Biochemist: The target is an AAA+ ATPase domain-containing protein from Bacilli.

Target sequence: MDFDFSFQPSINQAEIEDLNSLRFLAEQQNVLFVGNSGVCKTHLATALGIECCRQGERTRFIQCGELIRQLEAAYDQNREKELLQKFFGYSVLIIDEIGYLPISRIGAELFFQLIEKRYERKTNIITTNIALSQWGTVFSDKKLANPILDRLIHRSRVIKITGQSYRMRGHVISSSKN

Starting minibinder: RRRRRRRRRRRRLLEEFLEDLEEFLEEQMRRFRRRSGRRSRKRNREFLRLFRFIFRMLRRLRRRR

Co-folded model of the target and the binder:
């Protein structure tokens, strides 16, 4: 089934065709949707997740805040290894809205352990509302944020989504000529 | 036989994915109701479209059980 993007904001047609090919999945690359338009990123990630399921990949959606809460709760119960193994078991893990809320130090450490376990073995689809350079403010400090970001970006496709680009202001551009 | 098993497995994988997503969307709808009245109509309409799409897919899958 084709990846339908009737809500396509700023991504160009070549990027759409590349995502539709699912090469990122075959190559175990991550996909990062970066931008301030929250619902569009979530919709795109969800559509991609549906297609991954249709290709036979075990796929999970979870909001970043909920993932962190579950990891912290498991840590408090000495069950964090069990939960990390659960999330490692998904071929494709969609983590929605990284950067919306700050993350505790223990949450960031557990999140890093998950990303490290999945690194070069599984695929992650990430949505974030902040620039990647600002992740140090989310993960308590740069010493935690940088290794996380390194692993997510190393083999990835980074796709920028802007809220203003849904309807390009072409008449504004042409009216400045006359 | 093999084709049938692949189809069943992929259907089950999709159902599991949509069930996890439904839980998220229901929580967003509860937050929307609590805070709303003055929120952006465009953002709310986009969430409602996604919710309706996911809900329809789940209804179809559950009826075929």
């Amino acid at each position: 089934m084709d990846f339908d993007f009737s809500f396509q904001p700023s991504i160009n047609q070549a990027e759409i065709e590349d995502l539709n090919s699912l090469r990122f999945l075959a190559e175990q690359q991550n996909v990062l949707f970066v931008g301030n338009s929250g619902v569009c990123k979530t919709h795109l990630a969800t559509a991609l997740g549906i297609e991954c399921c249709r290709q036979g990949e075990r796929t999970r959606f979870i909001q970043c805040g909920e993932l962190i809460r579950q990891l912290e709760a498991a840590y408090d119960q000495n069950r964090e290894k069990e939960l990390l193994q659960k999330f490692f078991g998904y071929s494709v893990l969609i983590i929605d809205e990284i950067g919306y809320l700050p993350i505790s130090r223990i949450g960031a450490e557990l999140f890093f352990q998950l990303i490290e376990k999945r690194y070069e073995r599984k695929t992650n689809i990430i949505t974030t509302n902040i620039a990647l350079s600002q992740w140090g403010t989310v993960f308590s400090d740069k010493k935690l944020a940088n290794p996380i970001l390194d692993r997510l970006i190393h083999r990835s496709r980074v796709i920028k989504i802007t809220g203003q680009s849904y309807r390009m202001r072409g008449h504004v551009i042409s009216s400045s000529k006359n | 036989r093999r084709r049938r098993r692949r189809r069943r497995r992929r259907r089950r994988l999709l159902e599991e994915f949509l069930e996890d997503l439904e839980e998220f969307l229901e929580e967003q709808m509860r937050r929307f109701r609590r805070r709303s009245g003055r929120r952006s109509r465009k953002r709310n309409r986009e969430f409602l479209r996604l919710f309706r799409f996911i809900f329809r897919m789940l209804r179809r899958l559950r009826r075929r059980r």

Structural biologist: All structures and binding effects here are computed, and would need experiments to confirm them.

Biochemist: In the first round, is the binder edit K42Y bad news for binding?

Structural biologist: Neither good nor bad, the predictions say. K42, in the binder's second helix, only grazes the target's Y166, and tyrosine finds no lasting partner. The starting design remains the parent sequence, which each edit is made on and compared with.

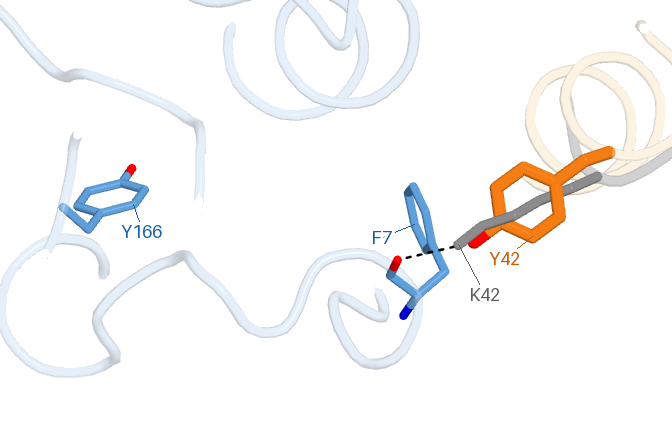
K42Y near the target's F7 and Y166, with the old side chain gray, the new one orange and target residues blue. Each close-up shows one of several predicted models, with close polar atoms joined by dashes; the text counts only contacts that most of the models share.

Biochemist: What does F24R do to recognition of the target?

Structural biologist: Predicted recognition is essentially the same, so the parent stays. F24, in the first helix, rests on the target's F61 and Q63. Arginine keeps F61 and forms a salt bridge with the target's E66, but lies near its positive R60. The binder's Q28 gains a hydrogen bond to target Q63, and its L50 reaches target T46. Gains and costs may cancel.

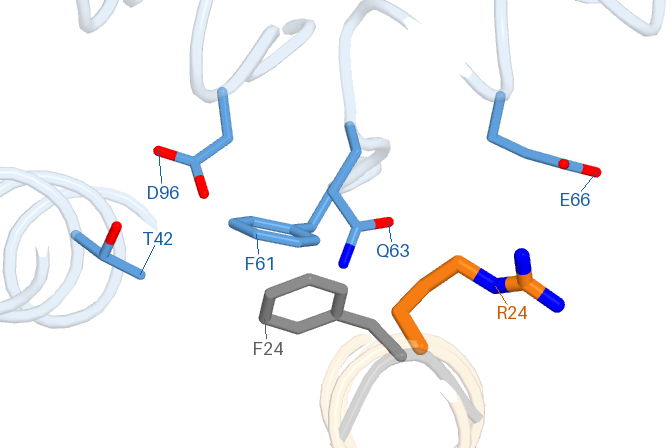
F24R with the target's F61, Q63 and E66.

Biochemist: Does D20Q improve binding?

Structural biologist: No, it is modelled as roughly neutral and is not kept. D20, in the first helix, lies against the target's R60 and pairs with its charge. Glutamine keeps the packing and trades the salt bridge for a hydrogen bond to the backbone of target F61.

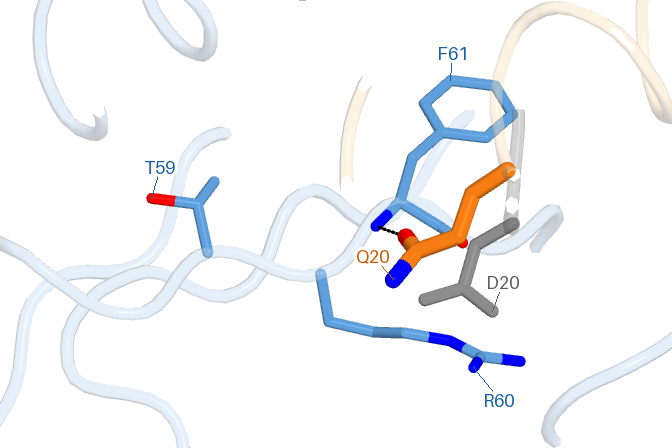
D20Q with the target's T59, R60 and F61.

Biochemist: Does the L13M variant bind more tightly or more loosely than the parent sequence?

Structural biologist: More loosely, by prediction, so it is dropped. L13, in the first helix, covers G56 and R58 in a target loop. Methionine holds only G56, and the binder's R9 loses its hydrogen bond to that glycine's backbone. Branched leucine probably fits this loop better than a flexible, unbranched chain.

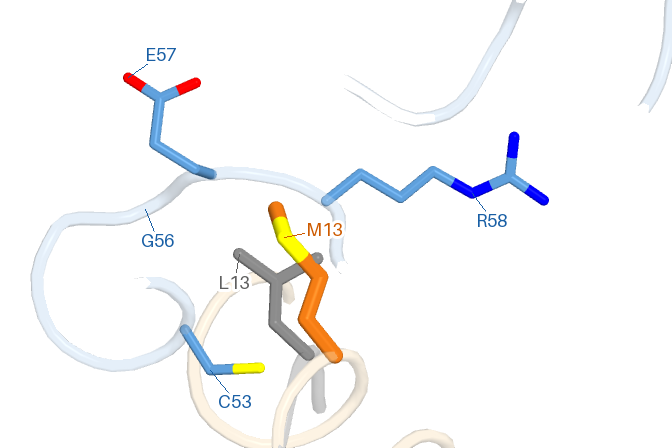
L13M with the target's C53, G56, E57 and R58.

Biochemist: How does R9V affect the favourability of binding?

Structural biologist: Computed favourability is about unchanged, and the parent stands. Valine cannot make R9's hydrogen bond to target G56, although the neighbouring binder residue R10 gains one to the backbone of target R54. R9's bond appears replaceable, so its loss may not be what hurts L13M.

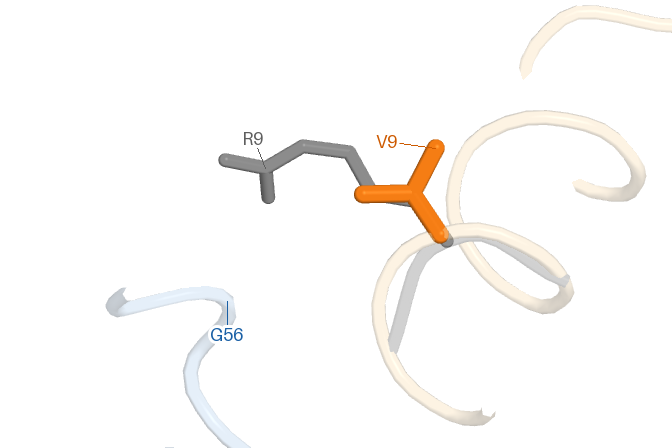
R9V with the target's G56.

Biochemist: Does K42R push affinity up or down?

Structural biologist: Neither way in the predictions, so lysine stays. Arginine preserves the positive charge and reaches further, yet loses the faint touch on target Y166 and settles on nothing else.

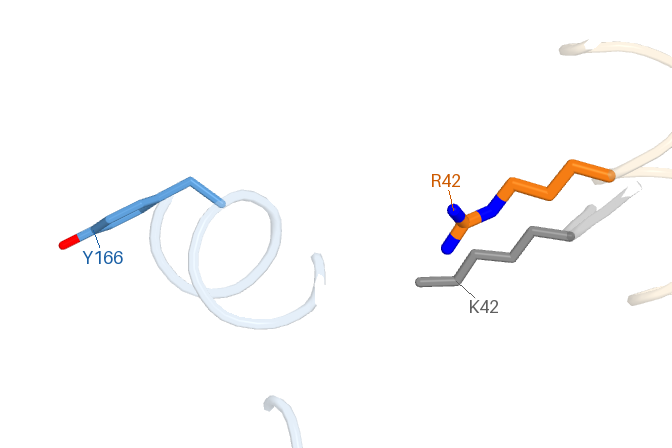
K42R with the target's Y166.

Biochemist: Is D20S bad news for binding?

Structural biologist: It is predicted to be neither good nor bad, and is set aside. Like glutamine, serine gives up the salt bridge, stays against target R60 and hydrogen-bonds to the backbone of target F61. The binder's E16 gains a salt bridge with target R58, and its R10 bonds to the backbone of target R54. An uncharged polar group seems sufficient at position 20.

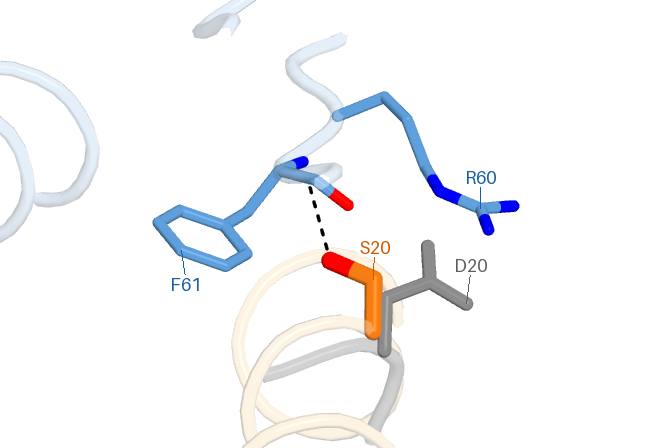
D20S with the target's R60 and F61.

Biochemist: How does K42E affect recognition?

Structural biologist: Modelled recognition looks much the same, leaving the parent in place. Glutamate makes no stable contact where lysine brushes target Y166. Aromatic, positive and negative side chains all fare alike, suggesting that this position contributes little.

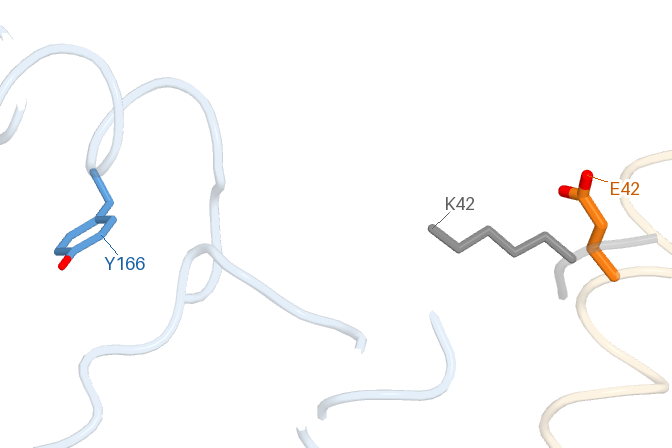
K42E with the target's Y166.

Biochemist: Does E16P improve binding?

Structural biologist: No, predicted binding is worse, and the edit is discarded. E16's light contact with target R58 disappears, and the binder's R10 comes off target G56. Proline lacks the backbone NH that a helix needs for hydrogen bonding, so I suspect a disturbed first helix matters more than the lost glutamate.

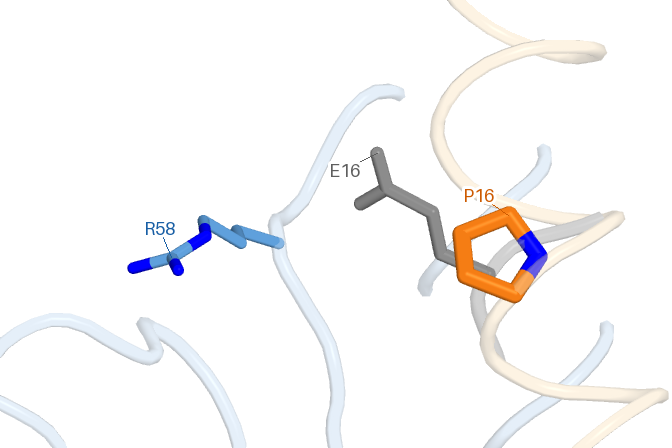
E16P with the target's R58.

Biochemist: Does F17Q make binding tighter or looser?

Structural biologist: Far looser, according to the predictions, so phenylalanine stays. F17, in the first helix, nestles between the target's helical T46, G49, I50 and C53 and its strand residues T59, R60, F61 and I94. With glutamine, the binder cannot be placed reliably on the target. A smaller, polar side chain presumably cannot replace the ring that anchors this largely hydrophobic pocket.

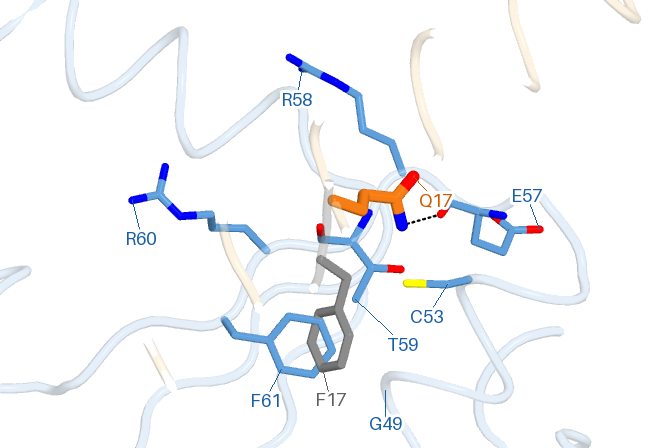
F17Q with the target's G49, C53, T59, R60 and F61.

Biochemist: What happens to the favourability of binding with F24T?

Structural biologist: It is computed to be about the same, so the parent is retained. Threonine still meets target F61 but loses target Q63, which the binder's Q28 now packs against. Together with F24R, this suggests that the ring at 24 is optional.

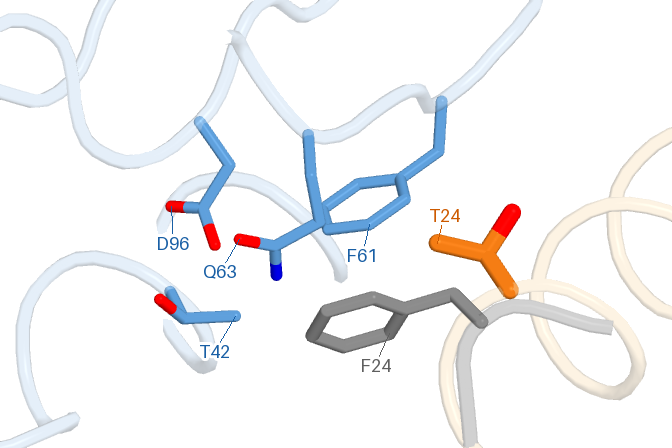
F24T with the target's F61 and Q63.

Biochemist: Does R43V move affinity up or down?

Structural biologist: Predicted affinity hardly moves, and arginine stays. R43, in the second helix, leans on the target's V39, which the shorter valine only skims. The binder's R10 again bonds to the backbone of target R54. Close packing at 43 seems dispensable in this parent.

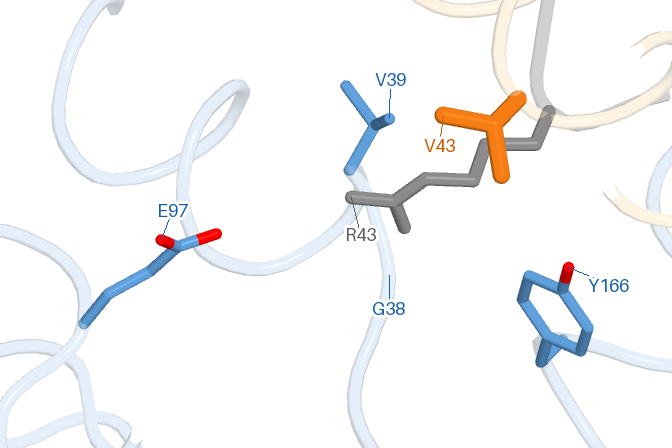
R43V with the target's G38, V39, E97 and Y166.

Biochemist: Is L21M bad news for binding?

Structural biologist: No, the prediction is good news, and this becomes the parent sequence. In the first helix, leucine and methionine both sit against the target's T46 and F61, so the contacts alone don't explain the gain. Methionine's flexible, sulfur-containing chain may settle more comfortably beside the aromatic ring.

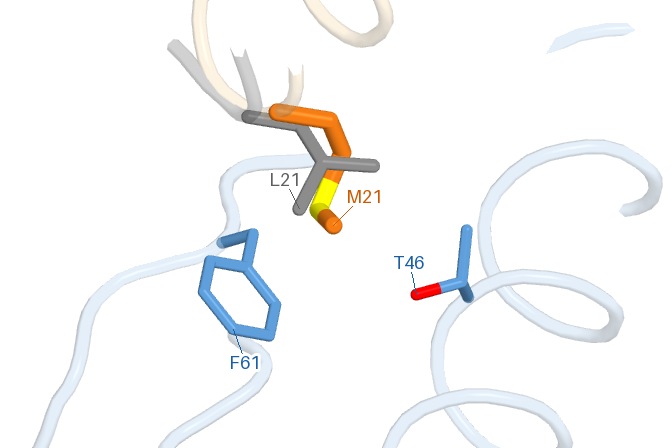
L21M with the target's T46 and F61.

Biochemist: With M21 in place, how does F47M affect recognition?

Structural biologist: Predicted recognition is essentially unchanged, so it is not carried forward. From the second helix, phenylalanine and methionine each pack against target V39. That small hydrophobic contact apparently needs no ring.

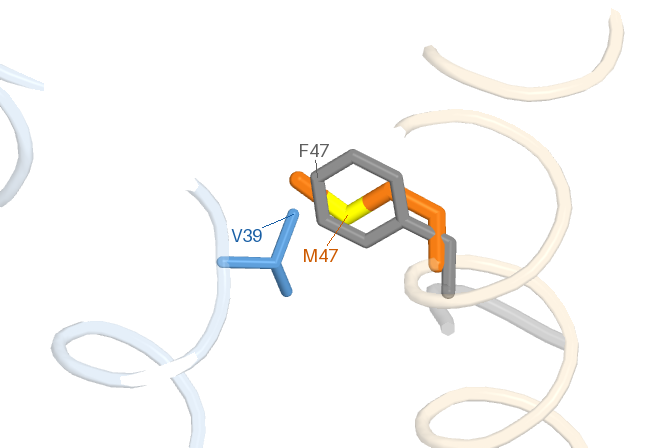
F47M with the target's V39.

Biochemist: Does E46N improve binding?

Structural biologist: No, it is computed to be roughly neutral, and glutamate stays. Both residues rest on target V39 and hydrogen-bond to target H43 through the binder's second-helix backbone. Neither contact requires a charge, which may explain the tolerance.

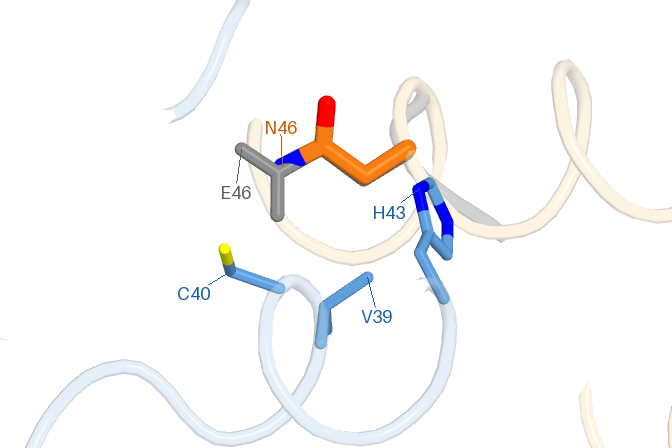
E46N with the target's V39, C40 and H43.

Biochemist: Does the N44Y variant bind more tightly or more loosely than the parent sequence?

Structural biologist: More tightly, by prediction, so it joins L21M in the parent. Neither asparagine nor tyrosine makes a persistent target contact, leaving the gain unexplained by the interface. Tyrosine generally suits helices better than asparagine and might steady the second helix, but that is an inference.

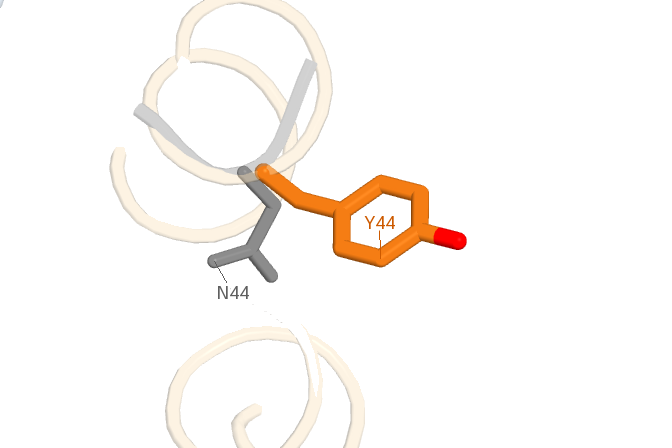
N44Y, with no target residue close enough to be drawn.

Biochemist: Which design is best overall?

Structural biologist: L21M+N44Y, which has a confidently modelled interface and is predicted to bind far better than the start.

Final sequence: RRRRRRRRRRRRLLEEFLEDMEEFLEEQMRRFRRRSGRRSRKRYREFLRLFRFIFRMLRRLRRRR

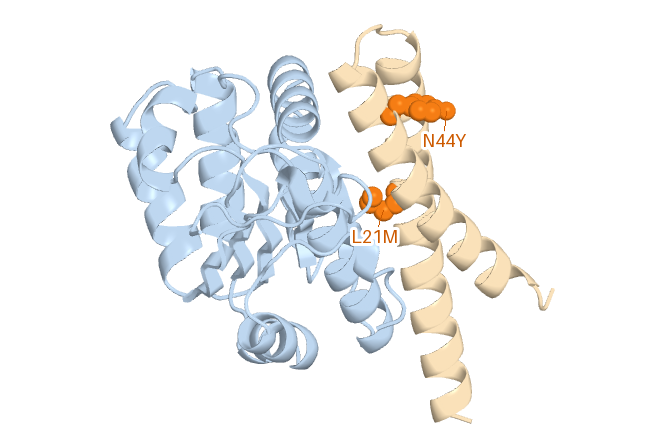
The final complex, with the target pale blue, the binder pale orange and the side chains changed by L21M+N44Y as orange spheres.

Biochemist: What does this target want from a binder?

Structural biologist: The predictions favor a hydrophobic face on the first helix: phenylalanine at 17 in the target's helix-and-strand pocket, leucine at 13 on its G56 and R58, and methionine at 21 on its T46 and F61. Tyrosine is preferred to asparagine at binder position 44, away from the contacts.

The binder's L14, L18, F53 and M57 surround target I50, and its L50 meets target F3 and H43, though none is varied here. In the final model, binder R43 and E46 form salt bridges with target E97 and R167, but both charges are dispensable in earlier parents. Binder positions 9, 20, 24, 42 and 47 tolerate the substitutions tried.

The predictions argue against methionine at 13, proline at 16 within the first helix and, above all, a polar residue such as glutamine in place of the binder's F17.